The target was a GAF and ANTAR domain-containing protein from Amycolatopsis: MVIEQELARIYEAIRARALAEGSPVALRHVVQVCQEVLAADGVGVRLKERFGLGEPAYATDPRAERVLELQITVGEGPGLTALRRRFAVLSAELDEPRRFRQWPLFAPAVVEEGLRAVFAFPLATGAASLGVLEIYRESPHSLTDGELDLALTMVQVVTGHLLARVALTASGEAEAIVDERLYRRWRTVHSATGMAAAQLGCPVAEASLRLRAYAYVSGRRLSEVADDVVAGVLRLPPDHPSWQHDDDRDKNDADDRGDESHGGESGRHPE

The starting binder was a 71-residue minibinder: DDDDIIDDLEDFVDDMFDFAKDQGDGSIPEELEEEFDELKDRIKDVEDVDEADDARTIINRAIFRVERFLE

Predicted starting complex, target first:
Amino acid sequence: MVIEQELARIYEAIRARALAEGSPVALRHVVQVCQEVLAADGVGVRLKERFGLGEPAYATDPRAERVLELQITVGEGPGLTALRRRFAVLSAELDEPRRFRQWPLFAPAVVEEGLRAVFAFPLATGAASLGVLEIYRESPHSLTDGELDLALTMVQVVTGHLLARVALTASGEAEAIVDERLYRRWRTVHSATGMAAAQLGCPVAEASLRLRAYAYVSGRRLSEVADDVVAGVLRLPPDHPSWQHDDDRDKNDADDRGDESHGGESGRHPE
Amino acid sequence: DDDDIIDDLEDFVDDMFDFAKDQGDGSIPEELEEEFDELKDRIKDVEDVDEADDARTIINRAIFRVERFLE
Repeated sequence: MVIEQELARIYEAIRARALAEGSPVALRHVVQVCQEVLAADGVGVRLKERFGLGEPAYATDPRAERVLELQITVGEGPGLTALRRRFAVLSAELDEPRRFRQWPLFAPAVVEEGLRAVFAFPLATGAASLGVLEIYRESPHSLTDGELDLALTMVQVVTGHLLARVALTASGEAEAIVDERLYRRWRTVHSATGMAAAQLGCPVAEASLRLRAYAYVSGRRLSEVADDVVAGVLRLPPDHPSWQHDDDRDKNDADDRGDESHGGESGRHPE
Repeated sequence: DDDDIIDDLEDFVDDMFDFAKDQGDGSIPEELEEEFDELKDRIKDVEDVDEADDARTIINRAIFRVERFLE
């Protein structure tokens, strides 16, 4: 098909959205047009930088935001895989057994959200990885050839936008790339991680893993757990359920004196 | 870093080829095999950003064909 006609429509739609808001073109406009062009049930973007987790930069809807966050919480999924390997991860039929084997935590949870396909495309130029564009569908079908062409076109458009914004941010002349609400939320996750690291006496990377493991086991969103840690309502336990230290763990168990209570009754256990 | 990306591209293409053959019981479509061969040759000649981005696009299309093959 004539890609030039589709590209012209894409840029016109992006520009029209920015004009309607009275603002310069921003990531949200590009991603919203991506959703329109591909008839996606949700679209999300994560960026590689910032805090090293592939944090969400924008999502078209609350479900897309939850899917971006879930992958960080469980440490698996098509978006994080595409970020690490720098090539597309195209996952139709998410409710099939091979998908549950591939992502035993991610796939069942997303299927419960009503999604049946996730198509993750790295946003990269040369050797540099900038992030991932994630396209969510309720239909289990693979992309068609035409839809793949449009998705790859949108990858180029989003990548170009990010490159332009990175250059402007470095000069101090650009607005923030990331949606401000998401930026503040992930700042809170970072703060909670730092507080947990100090409280547990461990590296930040280990505290991050512990925070995410706690969120997963308790069935809570990572952002909500982070809020409680920052507020002082929640303190992560000194034992680490998700990894083994060969040296350090037993020194923190000196708090066992609080366990003189009899079996089960007086030990109120926060979740 | 040009050396890191070329190695990563070559490794990924080899892994995808091996995975596709394994899932196809030692058999993959001739068109897909030719696409992998062409891609490996292109990766060896990557010299700049445009060529690397073109190679990535071709790899993404090969991934698409493998996923369709597995369905």

The site on the target ran from the loop residues Gly126 and Ala127, past Arg86, Phe87, Ala88 and Leu90, to a patch around Leu143, Asp145 and Leu148. The binder laid its third helix along this surface, with its first helix alongside near Phe87. All structures and binding effects here were computed rather than measured, and may be mistaken. Each step was made on, and compared with, the best design so far, which I call the parent.

The first step changed valine 49 to isoleucine, and predicted binding was about the same. Both side chains, on the binder's third helix, rested against target Gly126. The extra carbon found no new partner, and Val49 stayed.

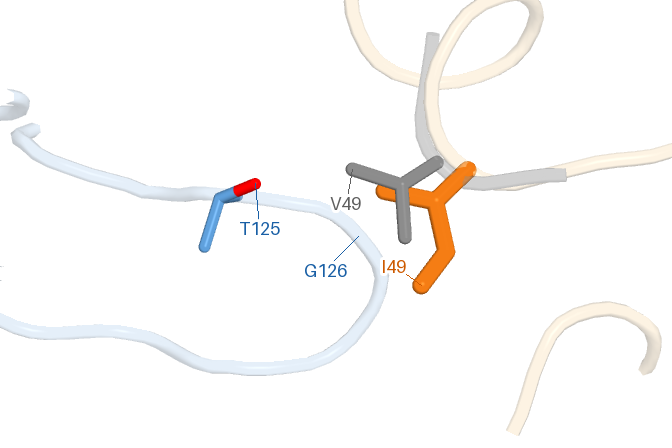
Valine 49 to isoleucine near target Thr125 and Gly126, with the old side chain gray, the new one orange and target residues blue. These views use one predicted model apiece and draw its polar contacts as dashes; the text follows the consensus of the predictions, so the two can differ.

Changing isoleucine 63 to tyrosine made predicted binding weaker. Ile63, further along that helix, had sat against target Phe87, Ala88 and Leu90. The variant could not be placed reliably on the target, so I can only infer that a long, rigid ring fitted this hydrophobic spot poorly. The edit was dropped.

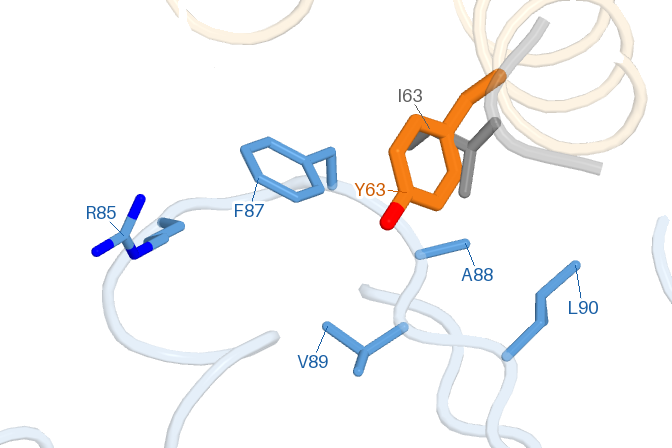
Isoleucine 63 to tyrosine, with target Phe87, Ala88 and Leu90.

With alanine 52 to valine, predicted binding became much stronger. Ala52, in the third helix, had only grazed target Gly126, whereas valine packed against it, although binder Ile5 lost its own contact there. Glycine leaves the backbone exposed, and valine's methyl groups probably filled the space over it. This became the parent.

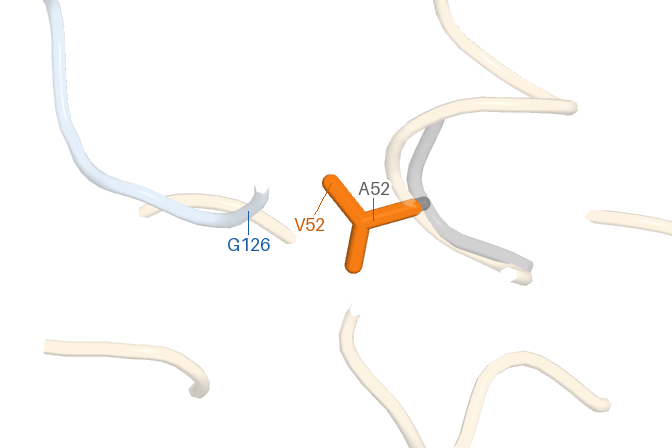
Alanine 52 to valine beside target Gly126.

Next came isoleucine 5 to phenylalanine in the first helix, and predicted binding was stronger. Ile5 had touched target Ala127, and the ring reached Arg86 as well. Spanning the two loops apparently outweighed losses elsewhere: binder Asp8's salt bridge to Arg86, Asp53's hydrogen bond to Thr125 and Ile63's contact with Phe87. Phe5 was kept.

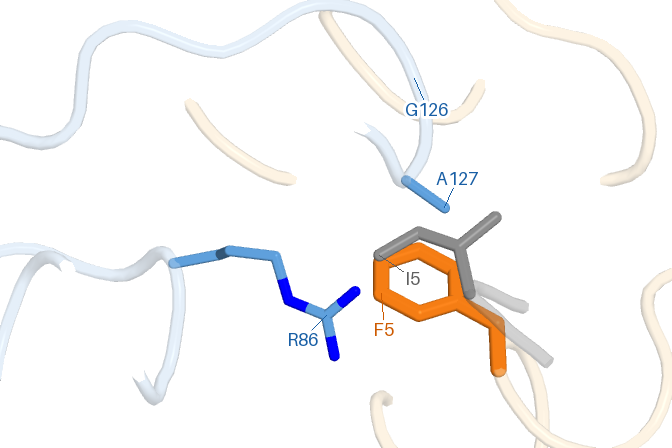
Isoleucine 5 to phenylalanine among target Arg86, Gly126 and Ala127.

Phenylalanine 12 to arginine, together with phenylalanine 64 to leucine, gave much weaker predicted binding. In the first helix, Phe12 had covered target Arg85 and Phe87, but arginine kept only Phe87 and brought positive charge toward an arginine-rich region. In the third, Leu64 still met target Leu90, Leu143 and Leu148 but no longer reached Thr144 or Asp145. Either lost ring could have been responsible, and neither edit was kept.

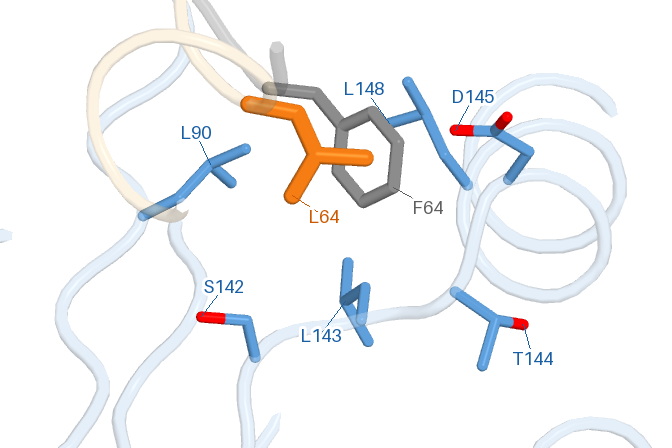
Phenylalanine 64 to leucine, with target Leu90, Leu143, Thr144, Asp145 and Leu148.

Predicted binding was stronger after leucine 9 to methionine. Both residues packed against target Phe87 from the first helix, so the partner alone does not explain the gain. Flexible methionine may have settled better around the ring, and elsewhere binder Asp8 regained its salt bridge to Arg86 while Ile63 picked up Ala88. Met9 was carried forward.

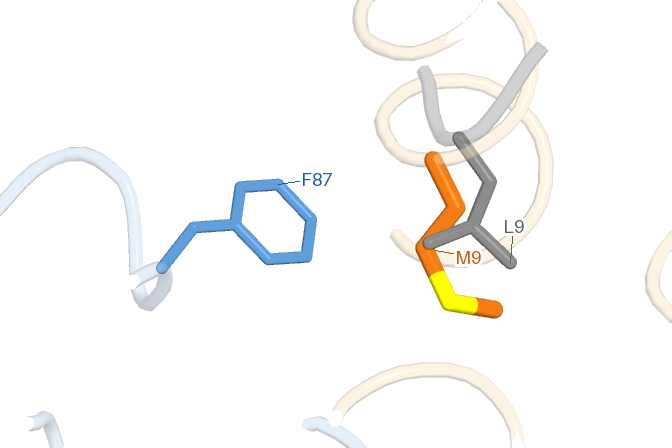
Leucine 9 to methionine against target Phe87.

The next step combined phenylalanine 5 to tyrosine with isoleucine 59 to tyrosine, and predicted binding was far weaker. Tyr5 hydrogen-bonded to the backbone of target Arg86 and lay against Arg86, Phe87 and Ala127, but lost the Gly126 contact that Phe5 made in this parent. Binder Arg56 meanwhile lost its own bond to the Arg86 backbone. In the third helix, Tyr59 met Phe87 as isoleucine had. Crowding around Phe87 was plausible, but the blame could not be divided, and both edits were discarded.

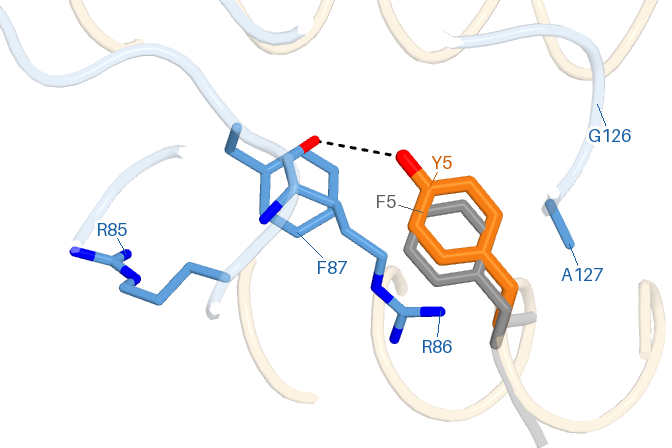
Phenylalanine 5 to tyrosine, with target Arg86, Phe87, Gly126 and Ala127.

Arginine 56 to methionine left predicted binding much weaker. From the third helix, Arg56 had lain against target Phe87 and hydrogen-bonded to the backbones of Arg86 and Gly126. Methionine preserved the packing but had no donor to offer backbone carbonyls, which suggested that the arginine's polar head mattered. Arg56 stayed.

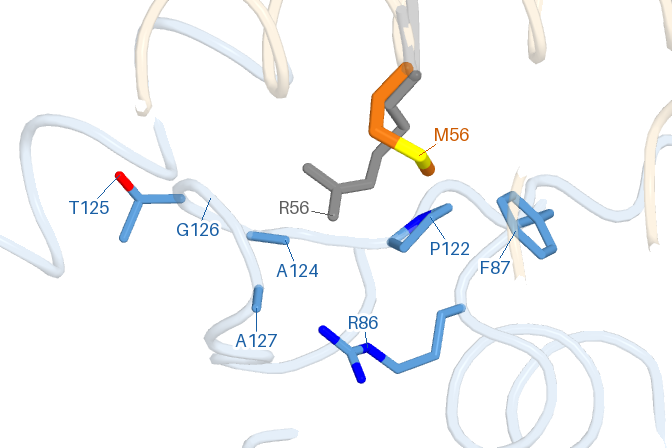
Arginine 56 to methionine, with target Arg86, Phe87, Ala124 and Gly126.

For aspartate 53 to asparagine, predicted binding was essentially unchanged. This third-helix residue kept its hydrogen bond to the backbone of target Gly126, though it no longer packed against Thr125. A neutral amide seemed to serve as well as the acid, and the parent stood.

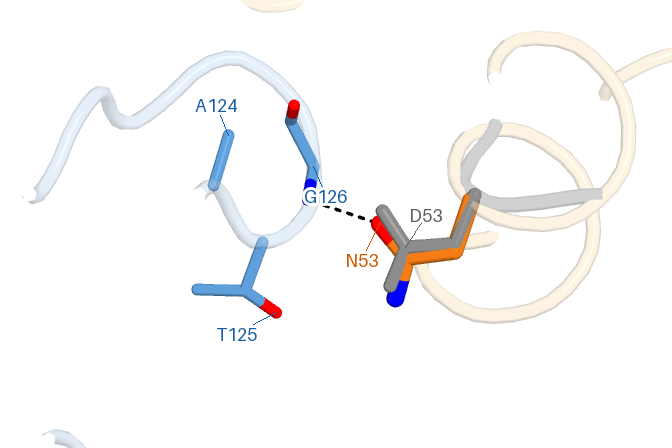
Aspartate 53 to asparagine beside target Thr125 and Gly126.

Glutamate 67 to lysine, late in the third helix, resulted in weaker predicted binding. Glu67 had formed a salt bridge with target Arg99. Lysine packed against Leu90 and bonded to its backbone, but placed a positive charge near Arg99. Trading attraction for repulsion probably cost more than those contacts returned, so Glu67 remained.

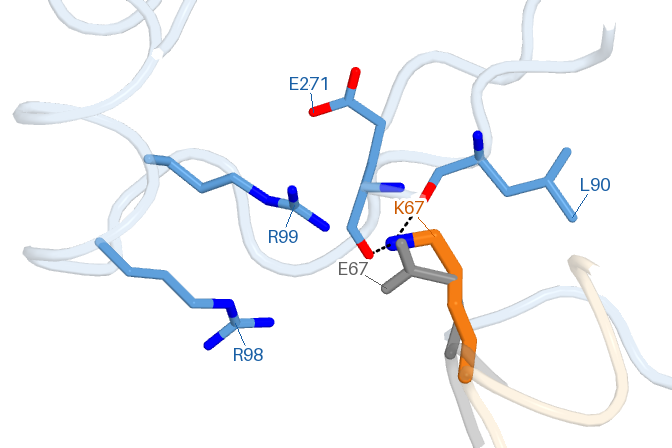
Glutamate 67 to lysine, with target Leu90, Arg98 and Arg99.

When alanine 62 to leucine was paired with phenylalanine 64 to tyrosine, predicted binding was stronger. Tyr64 kept the ring's packing against target Leu90, Leu143, Asp145 and Leu148, though not Thr144. It added hydrogen bonds to the backbones of Leu143 and Asp145 and to the Asp145 side chain, while binder Arg56 lost its bond to Arg86. A ring with a hydroxyl suits a hydrophobic patch with a polar rim. Residue 62 made no lasting target contact in either form, but leucine could have steadied the binder, so tyrosine cannot take sole credit. Both edits entered the parent.

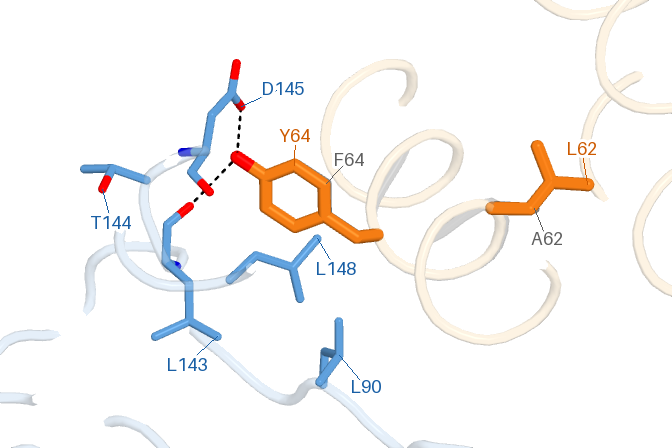
Phenylalanine 64 to tyrosine and alanine 62 to leucine, with target Leu90, Leu143, Asp145 and Leu148.

Aspartate 53 to asparagine with arginine 68 to lysine left predicted binding about level. Asn53 kept the aspartate's contacts with target Thr125 and Gly126, and binder Phe5 gained contact with Gly126. At the end of the third helix, Lys68 gave up arginine's salt bridge to target Asp145 and only brushed Ser142 and Leu143. That bridge seemed dispensable here, but neither edit was adopted.

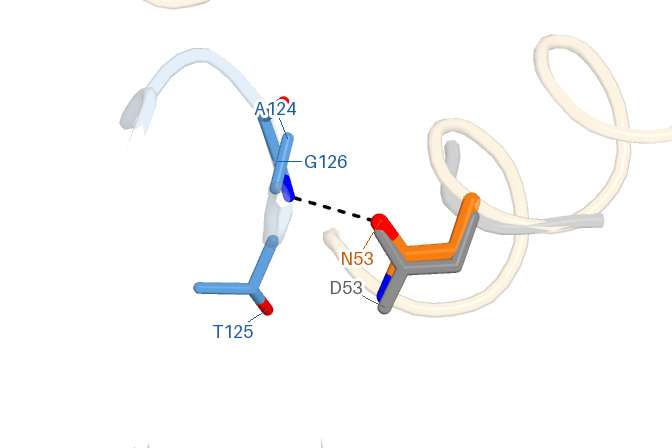
Aspartate 53 to asparagine, with target Ala124, Thr125 and Gly126.

Valine 49 to aspartate made no real difference to predicted binding. In this parent Val49 only skimmed target Thr125 and Gly126, and aspartate packed against Gly126. Tolerance of both isoleucine and an acid suggested an undemanding position at the edge of the interface. Valine stayed.

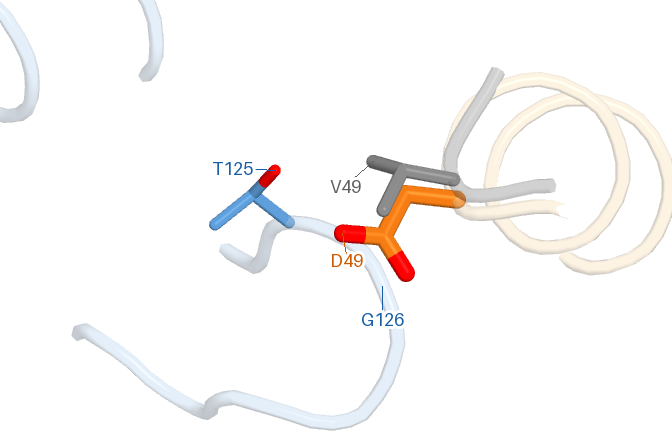
Valine 49 to aspartate near target Thr125 and Gly126.

Predicted binding also held steady with glycine 24 to serine plus aspartate 53 to asparagine. Residue 24, in the first helix, had no persistent target contact either way. Asn53 again kept the bond to target Gly126 while losing the Thr125 packing. Elsewhere, binder Arg68 gained a bond to the Leu143 backbone and Arg56 lost contact with Ala124. The parent was unchanged.

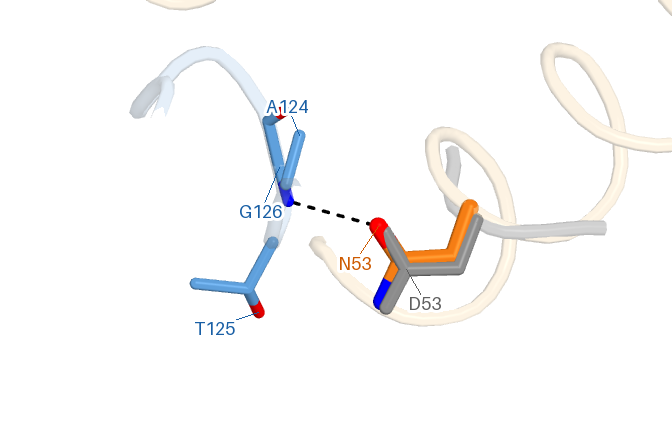
Aspartate 53 to asparagine next to target Ala124, Thr125 and Gly126.

After arginine 56 to tyrosine, predicted binding was far weaker. Tyrosine packed against target Phe87 and Ala124 as arginine had, but made no bond to the Gly126 backbone. Binder Phe5 also lost Phe87, while Asp53 gained a bond to Thr125. Methionine and tyrosine had both kept packing while losing the Gly126 bond and the positive charge, so packing alone appeared insufficient. Arg56 was retained.

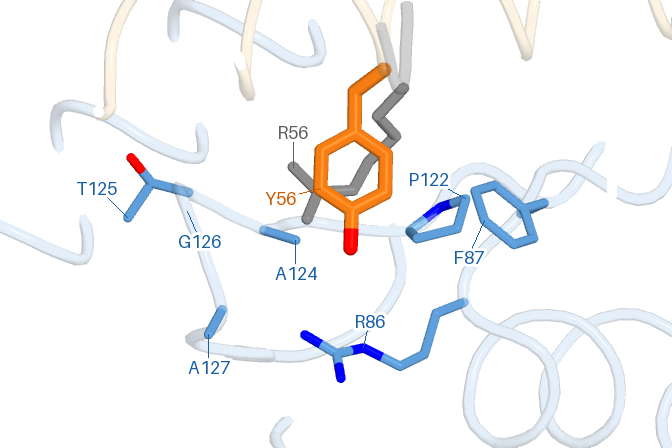
Arginine 56 to tyrosine, with target Phe87, Ala124 and Gly126.

Tyrosine 64 to threonine, combined with glutamate 67 to lysine, produced much weaker predicted binding. No reliable bound arrangement emerged, so there were no new contacts to read. Threonine was presumably too short to replace Tyr64's packing and its bonds to target Leu143 and Asp145. Glu67 was only lightly touching Leu90 and Arg99 in this parent, but lysine there had already been unfavorable alone, so both edits may have contributed. Neither was kept.

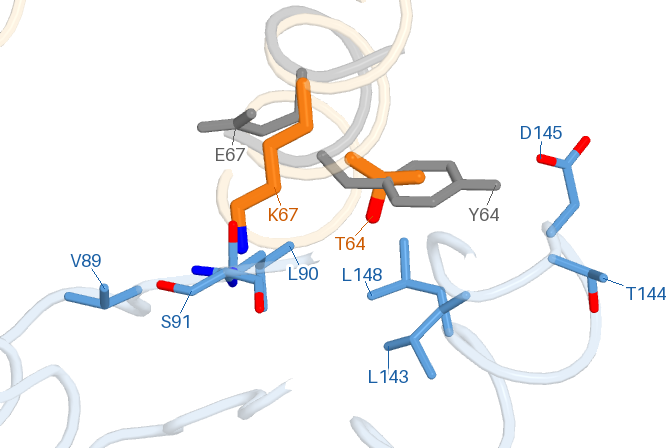
Tyrosine 64 to threonine and glutamate 67 to lysine, laid onto the parent's pose, with target Leu90, Leu143, Asp145 and Leu148.

The best design overall carried Phe5, Met9, Val52, Leu62 and Tyr64, with a confidently modelled interface and much stronger predicted binding than the start: DDDDFIDDMEDFVDDMFDFAKDQGDGSIPEELEEEFDELKDRIKDVEDVDEVDDARTIINRLIYRVERFLE

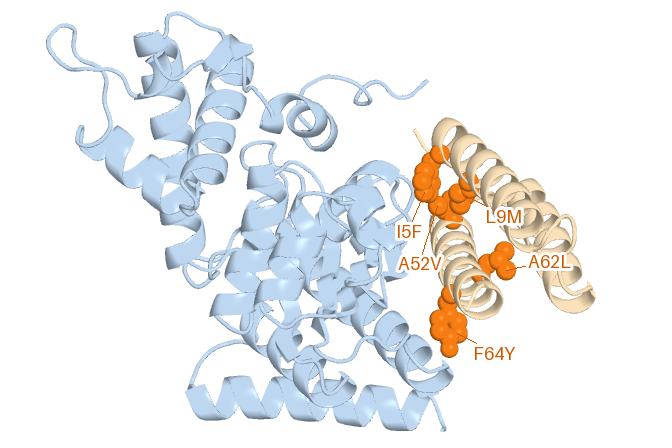
The final complex, with the target pale blue, the binder pale orange and the side chains that differ from the start as orange spheres.

For this target, the predictions favored surrounding its Phe87 with hydrophobic side chains, here the binder's Phe5, Met9, Phe12, Ile59 and Ile63. At the target's Gly126 loop they favored valine over alanine at binder position 52, and an arginine at 56 able to pack and bond to the backbone. Position 53 accepted either aspartate or asparagine. At the other end they favored an aromatic ring at 64, probably best as tyrosine, over target Leu90, Leu143 and Leu148 and within bonding reach of Asp145. Binder Asn60's bond to the Ala88 backbone and Arg61's salt bridge to Asp149 were present at both start and finish, but were never tested. Position 49 was permissive, and 68 tolerated lysine.

The predictions argued against methionine or tyrosine at binder position 56, tyrosine at 63, and a positive charge at 67 near target Arg99. Losing the rings at 12 and 64, or putting tyrosines at 5 and 59, also fared poorly, although those edits were only tried in pairs.